Researcher: The target is a tryptophan synthase subunit beta like protein from Piscirickettsiaceae, possibly a single domain of it: MIYIKCDAQNQIQDITFSETDGYIESSLFDPQVKAFLQNSQNEELIKEVLNKLDLDMVRVIEDMVDLMIEKRLILFTDLPQPVQNKLLFKRSLRESLNPEISLIDDEETLNF

The starting minibinder is: SEEERQAEIAFLKGVIDVNKELLTRYRKRLARAEAIGTKKGREEAEMLKHMIKKTKAIKKIYQARLARVQN

Structure prediction before any mutation:
């Protein structure tokens, strides 16, 4: 969630990520928010926005890769080694959270 | 070759189907997040709306590539 402060003509004057007096709830996908950010001189705000936008794309790409492997469009071993290591590490962390699930079929465990 | 072309068509169709399945999953999660009615639920719903937009854009790219290969 983002919060914006507007003037009497509904033009954005500032953006925060915390609920603040005089600010109203808004979205990073609002065209007026995009226009304000493109003209902003606040480097820290822009960096934080870029990080939030990148998180969404990373999540889509990871979900896409997982489903492509599940449907056998690509092989796990076709992925670059750093990607393989990251996926195996994430699987290991999930198993450590739910050790009792180890008695379940591996295919069921991998489906989430 | 024709064999290579058909393999590419099958792969592109597979990628498009993956993105359709992702859209179905994201829309279900979005509906659940909107029903929660909390700040955390609204934050997740905003993230999912963005993910849906990006997934739709990816699907359109692969649909255009498939159309070019089939022509």
């Amino acid at each position: 969630m983002i919060y914006i402060k507007c003037d009497a003509q509904n033009q954005i004057q500032d953006i925060t990520f915390s609920e603040t007096d005089g600010y109203i709830e808004s979205s990073l996908f609002d065209p007026q928010v995009k226009a304000f950010l493109q003209n902003s001189q606040n480097e820290e705000l822009i960096k934080e926005v870029l990080n939030k936008l990148d998180l969404d794309m990373v999540r889509v790409i990871e979900d896409m890769v997982d489903l492509m492997i599940e449907k056998r469009l690509i092989l796990f071993t076709d992925l670059p080694q750093p990607v393989q290591n990251k996926l195996l590490f994430k699987r290991s962390l999930r198993e450590s959270l739910n050790p009792e699930i180890s008695l379940i079929d591996d295919e069921e465990t991998l489906n989430f | 070759s024709e064999e290579e072309r058909q393999a590419e068509i099958a792969f592109l169709k597979g990628v498009i189907d993956v993105n359709k399945e992702l859209l179905t999953r994201y829309r279900k999660r979005l509906a659940r997040a909107e029903a929660i009615g909390t700040k955390k639920g609204r934050e997740e719903a905003e993230m999912l709306k963005h993910m849906i937009k990006k997934t739709k854009a990816i699907k359109k790219i692969y649909q255009a590539r498939l159309a070019r290969v089939q022509n």

Modeller: Every structure and binding outcome here comes from computational prediction rather than measurement.

Researcher: What does V15I+L22E do to the binder?

Modeller: On its first helix, V15 grazes target M64, M68 and L73, while L22 packs against target D63, M64 and L67. Predicted affinity falls sharply, and no reliable pose emerges. Glutamate probably suits a greasy site beside an aspartate poorly, though V15I may contribute.

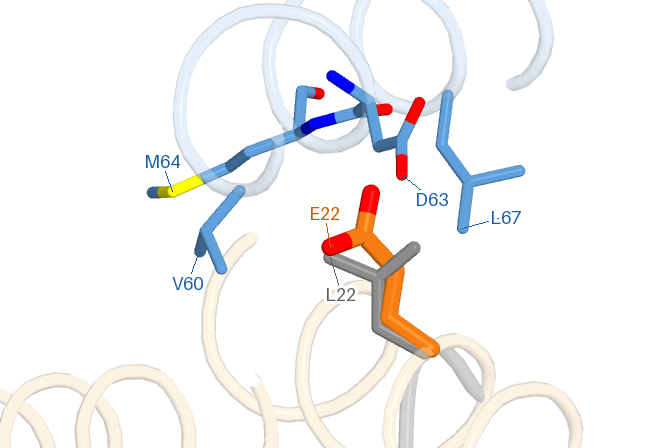
L22E overlaid on the parent's pose near target V60, D63, M64 and L67, with the old side chain gray, the new one orange and target residues blue. Dashes in these pictures mark polar contacts in a single prediction; the text counts only contacts that most of the models share.

Researcher: What about E4A?

Modeller: E4, near the start of the first helix, has no consistent contact with the target. The variant outperforms the starting design in silico and becomes the parent. A4 makes no steady contact either, and binder M47 leaves target D56. Alanine may stabilize the helix, but the contacts do not explain the gain.

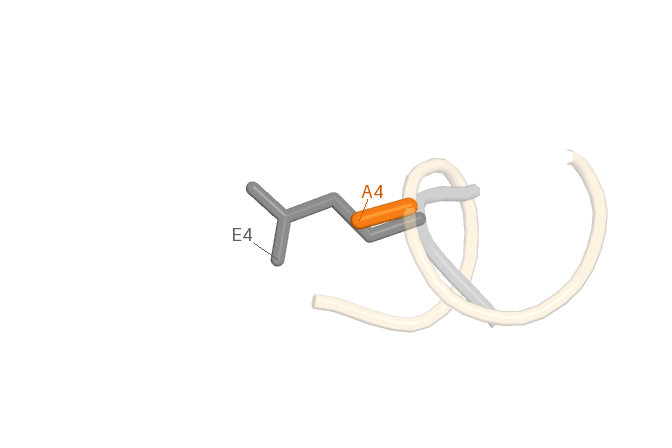
E4A, with the old binder overlaid on the new pose and no target residue close enough to draw.

Researcher: And Y26R+I58M?

Modeller: Binder Y26 rests against target D63 and hydrogen bonds to it; I58, on the second helix, packs against target M64. The pair underperforms badly in silico, with no trustworthy pose. Arginine could in principle pair with aspartate, but may not reproduce tyrosine's fit. Either substitution could be responsible.

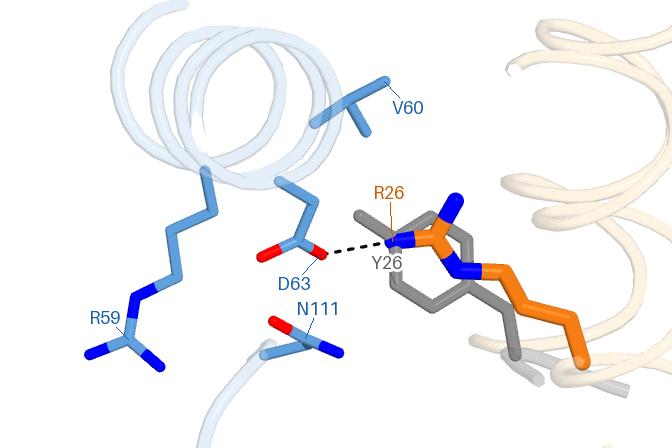
Y26R near target R59, V60 and D63.

Researcher: How does N19D+E43D fare?

Modeller: Binder N19 brushes target M64, and E43, on the second helix, lies against target M1. Predicted affinity falls. Both contacts persist, but D43 sits near the like charge of target E25, and binder V18 and K49 lose target M64 and F29, respectively. Repulsion and looser packing are plausible causes, with neither substitution isolated.

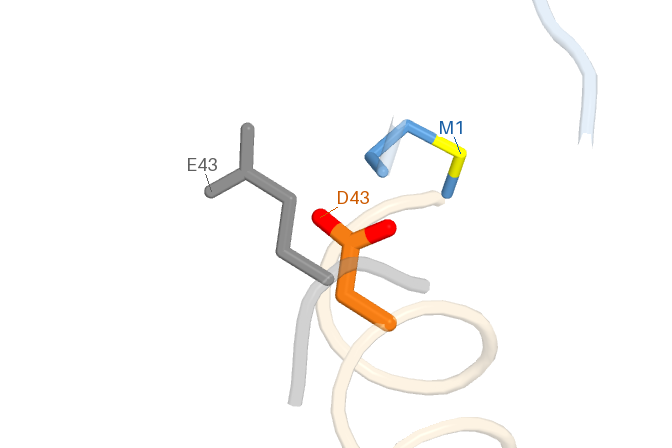
E43D beside target M1.

Researcher: What happens with K39H+M47R?

Modeller: On the binder's second helix, K39 hydrogen bonds to target Y3 and forms a salt bridge with target E19, while M47 packs against target R59. This variant underperforms the parent in silico. H39 keeps the hydrogen bond but loses the bridge, as suits a mostly neutral histidine, and R47 puts positive charge near target R59. Either electrostatic change could account for the decline.

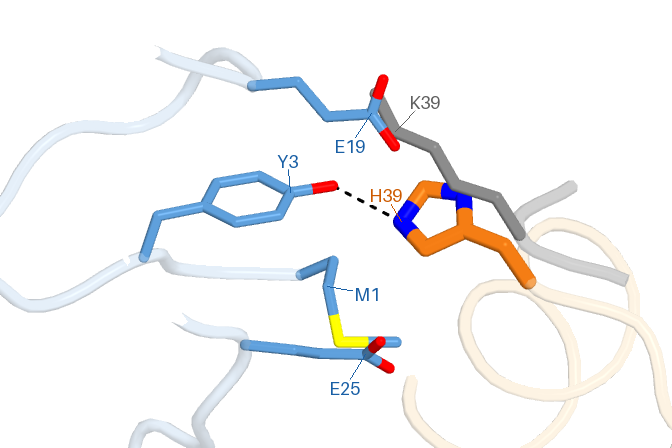
K39H among target M1, Y3, E19 and E25.

Researcher: And G14Y+R25M?

Modeller: Both lie on the binder's first helix, where G14 only skims target L73, and R25 skims target L67 and E70. There is a steep fall in predicted affinity, and the binder cannot be placed confidently. A large ring may not fit where glycine was, or the lost positive charge may matter.

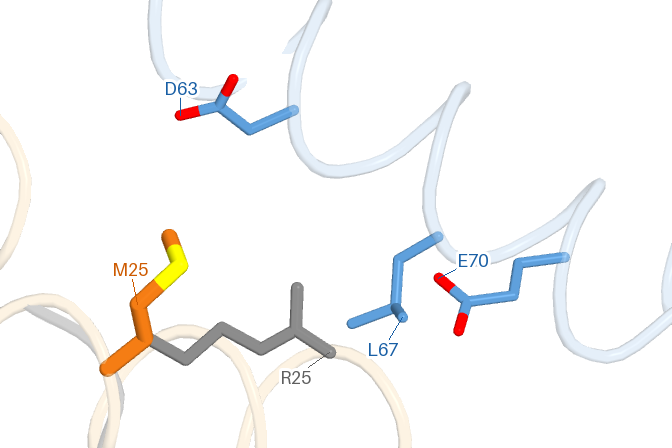
R25M overlaid on the parent's pose near target D63, L67 and E70.

Researcher: What does L22Y do?

Modeller: It replaces the binder leucine nestled against target D63, M64 and L67. Predicted affinity falls a long way, leaving no dependable pose. This substitution acts alone, and together with the glutamate variant it suggests a snug site that prefers a medium-sized aliphatic side chain to a bulky or polar one.

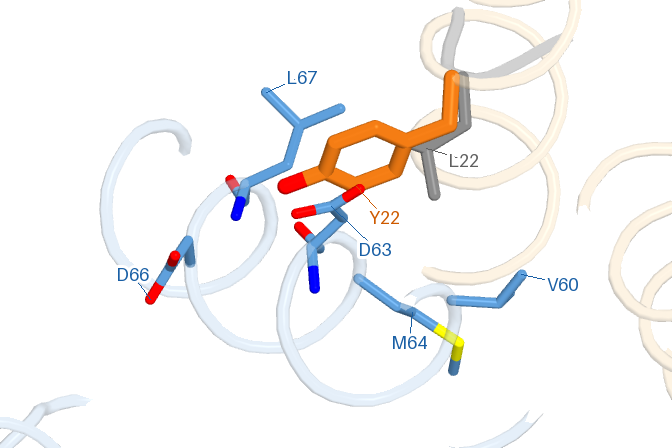
L22Y overlaid on the parent's pose among target V60, D63, M64, D66 and L67.

Researcher: How about G14D+K49R?

Modeller: Binder G14 is just within reach of target L73, and K49, on the second helix, leans on target F29. In silico, the pair underperforms. R49 keeps its contact and D14 now packs against target L73, but binder F11 loses that leucine, while V18 and Y62 lose target K71 and M64, respectively. Aspartate may disturb the hydrophobic packing, although K49R cannot be excluded.

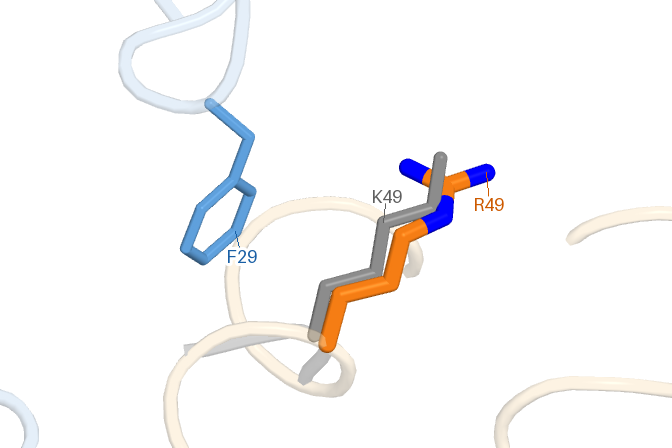
K49R beside target F29.

Researcher: And R25Q?

Modeller: Binder R25 makes only glancing contact with target L67 and E70. Predicted affinity falls. Q25 has no steady contact, and binder Y62 loses target M64, although M47 and K54 gain contacts around target D56. Arginine's reach and its charge near an acidic residue may help, which would also fit the methionine variant.

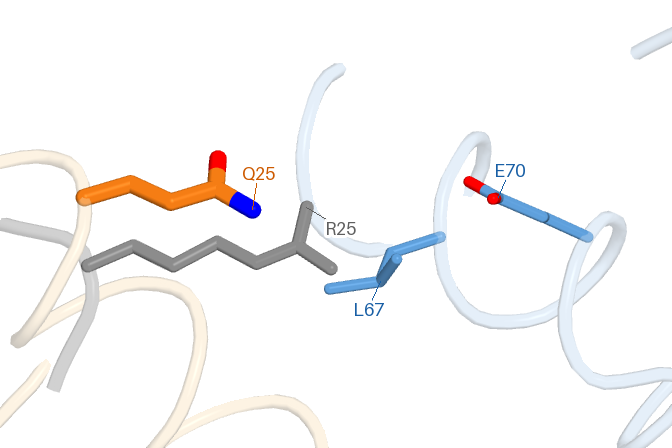
R25Q near target L67 and E70.

Researcher: What comes of V18M+Y26L?

Modeller: Binder V18 sits among target M64, L67, M68 and K71, and Y26 is hydrogen bonded to target D63. The variant underperforms by a wide margin in silico and yields no convincing pose. Leucine cannot make that bond, and methionine may crowd the valine site; their effects cannot be separated.

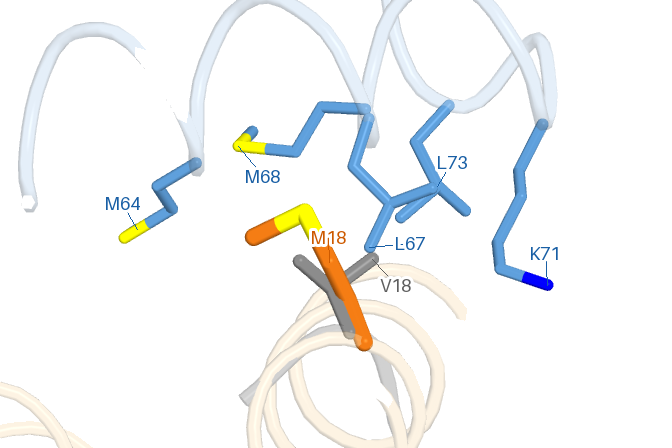
V18M overlaid on the parent's pose among target M64, L67, M68, K71 and L73.

Researcher: What about Y26F?

Modeller: This keeps the binder's ring and removes only the hydroxyl that bonds to target D63. Predicted affinity falls drastically, with no reliable placement. The ring alone is apparently insufficient, so the hydrogen bond is probably an anchor. Its loss could also explain the arginine and leucine variants at this position.

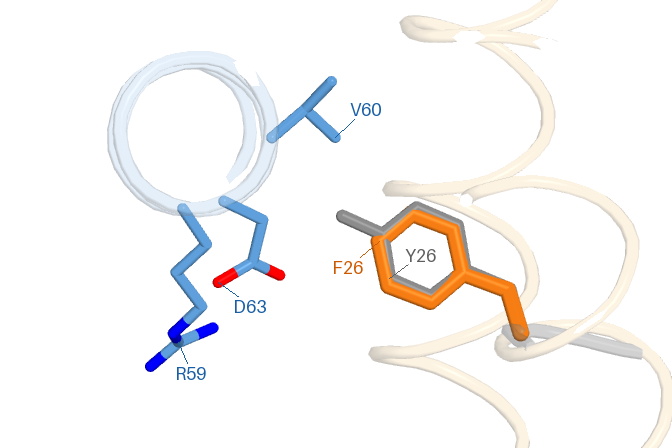
Y26F overlaid on the parent's pose near target R59, V60 and D63.

Researcher: And K53M+A57G?

Modeller: On the binder's second helix, K53 lies near the like charge of target K34, and A57 has no regular partner. Predicted affinity rises, so both substitutions join E4A in the parent. M53 lightly touches target F29, G57 remains out of contact, and binder I58 gains target M57. Swapping a repelled lysine for a nonpolar side chain is a likely benefit, but the glycine's share is unknown.

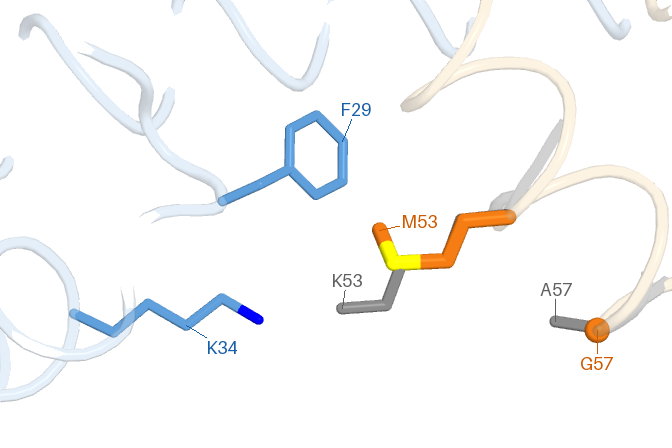
K53M+A57G with target F29 and K34.

Researcher: How does R42F do?

Modeller: Binder R42, on the second helix, packs against target E25 and forms a salt bridge with it. The substitution underperforms in silico. F42 rests on target M1 instead, while binder K39 loses its hydrogen bond to target Y3 and E46 loses target F29. Hydrophobic contact seems a poor exchange for a charge pair on this polar patch.

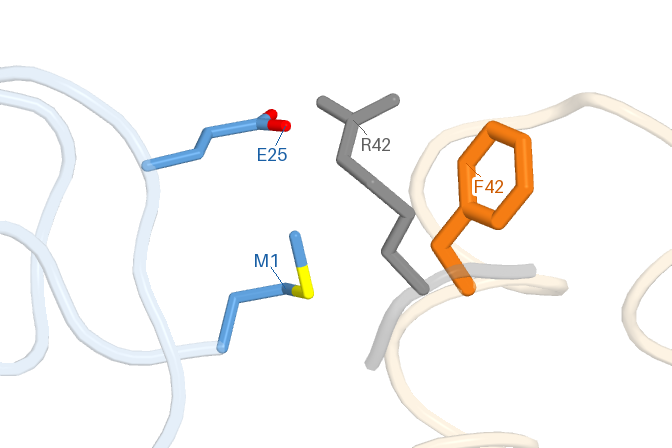
R42F between target M1 and E25.

Researcher: What of Y26S+M47W?

Modeller: Binder Y26 supplies the hydrogen bond to target D63, and M47 lies along target R59. A large fall in predicted affinity follows, without a credible pose. Serine has a hydroxyl but is probably too short to place it where tyrosine does. The bulky tryptophan could also interfere.

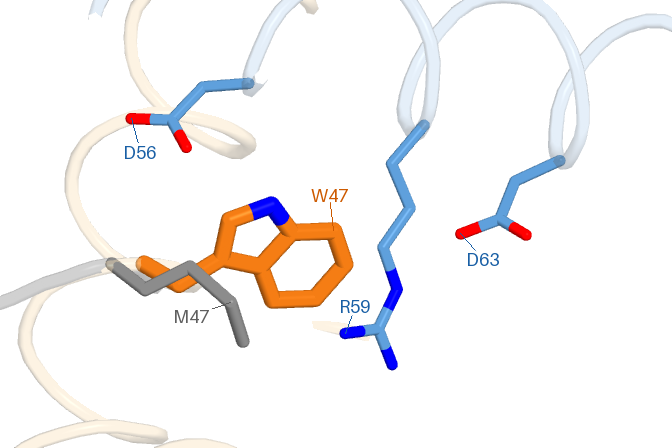
M47W near target D56, R59 and D63.

Researcher: And V15L?

Modeller: Binder V15 sits at the fringe of target M64, M68 and L73. Predicted affinity is essentially unchanged, and the parent keeps valine. L15 packs against target M68, binder F11 trades that methionine for target I74, and Y26 gains target V60. The packing seems to be redistributed without a net benefit.

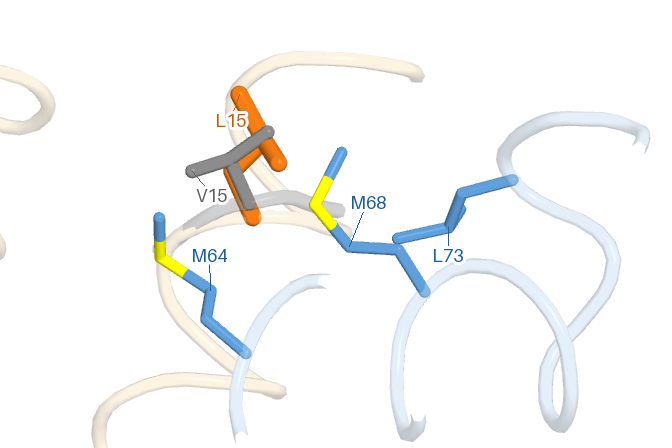
V15L near target M64, M68 and L73.

Researcher: What happens with G41A+K54D?

Modeller: Both are on the binder's second helix: G41 has no steady contact, and K54 packs against target M57. The variant outperforms the parent in silico, and both are carried forward. A41 stays out of contact and D54 still touches target M57. Binder Y26 gains target V60, but I58 loses target M57, and K39 and H50 lose hydrogen bonds to target Y3 and D56. Alanine may firm up the helix, though the contacts explain little and neither substitution is isolated.

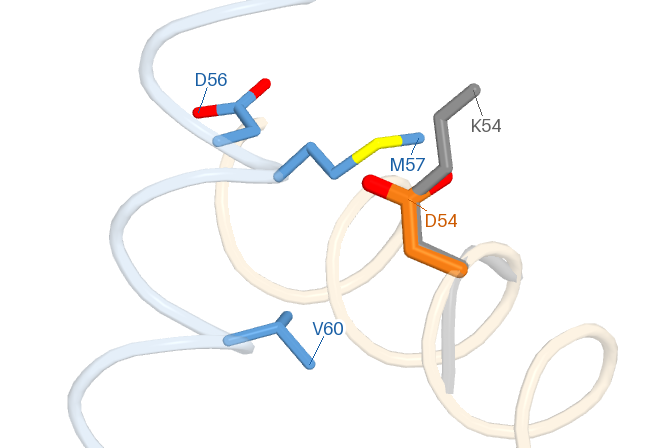
K54D near target D56, M57 and V60.

Researcher: And V18N+Y26W?

Modeller: Binder V18 is surrounded by target M64, L67, M68 and K71, while Y26 packs against target V60 and D63 and bonds to the latter. Predicted affinity falls steeply, and no pose is dependable. Asparagine brings polarity to a largely hydrophobic site, and tryptophan lacks the tyrosine hydroxyl. Either could be enough.

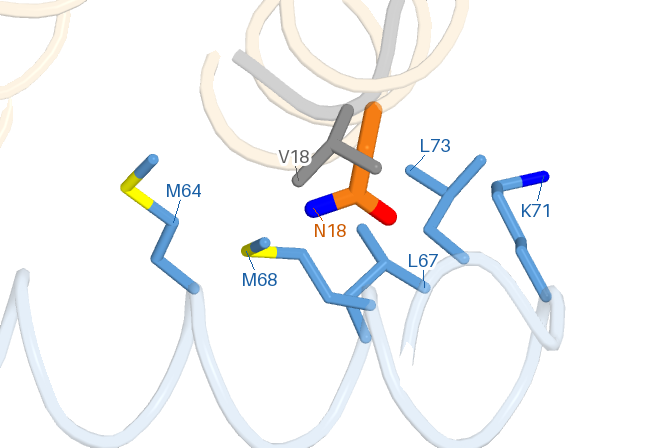
V18N overlaid on the parent's pose among target M64, L67, M68, K71 and L73.

Researcher: Which design comes out best?

Modeller: The one carrying E4A+G41A+K53M+K54D+A57G. It far outperforms the start in silico and has a confidently predicted interface: SEEARQAEIAFLKGVIDVNKELLTRYRKRLARAEAIGTKKAREEAEMLKHMIMDTKGIKKIYQARLARVQN

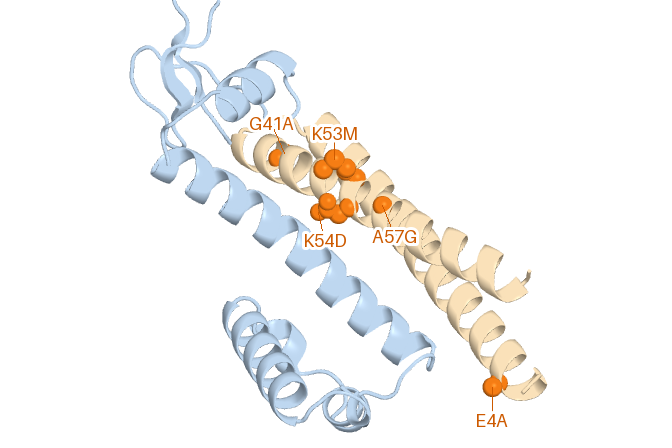
The final complex, with the target pale blue, the binder pale orange and side chains that differ from the start as orange spheres.

Researcher: What does this target want from a binder?

Modeller: The predictions favor a close hydrophobic fit along the target helix bearing V60, M64, L67 and M68. Binder V18 and L22 sit at its center, supported by F11, M51, I58 and Y62. Leucine at binder position 22 and tyrosine at 26, bonding to target D63, have the clearest support, since single substitutions at either cause large predicted losses. The case for valine at 18 is less direct, as it only changes alongside Y26.

Around that core, the predictions favor complementary charges: binder R42 with target E25, K39 with target E19, E21 with target K71, and R25 near target E70. Binder E46 hydrogen bonds to target S27 and the backbone of target L28, and joins K49, H50 and M53 around target F29. The computed gains come from variants that leave the core intact, changing peripheral positions and including alanines away from the interface.

The predictions argue against bulk or charge at binder position 22, losing the tyrosine at 26, and removing the arginines at 25 or 42. More tentatively, they favor keeping glycine at 14 and avoiding like charges near target E25, K34 and R59.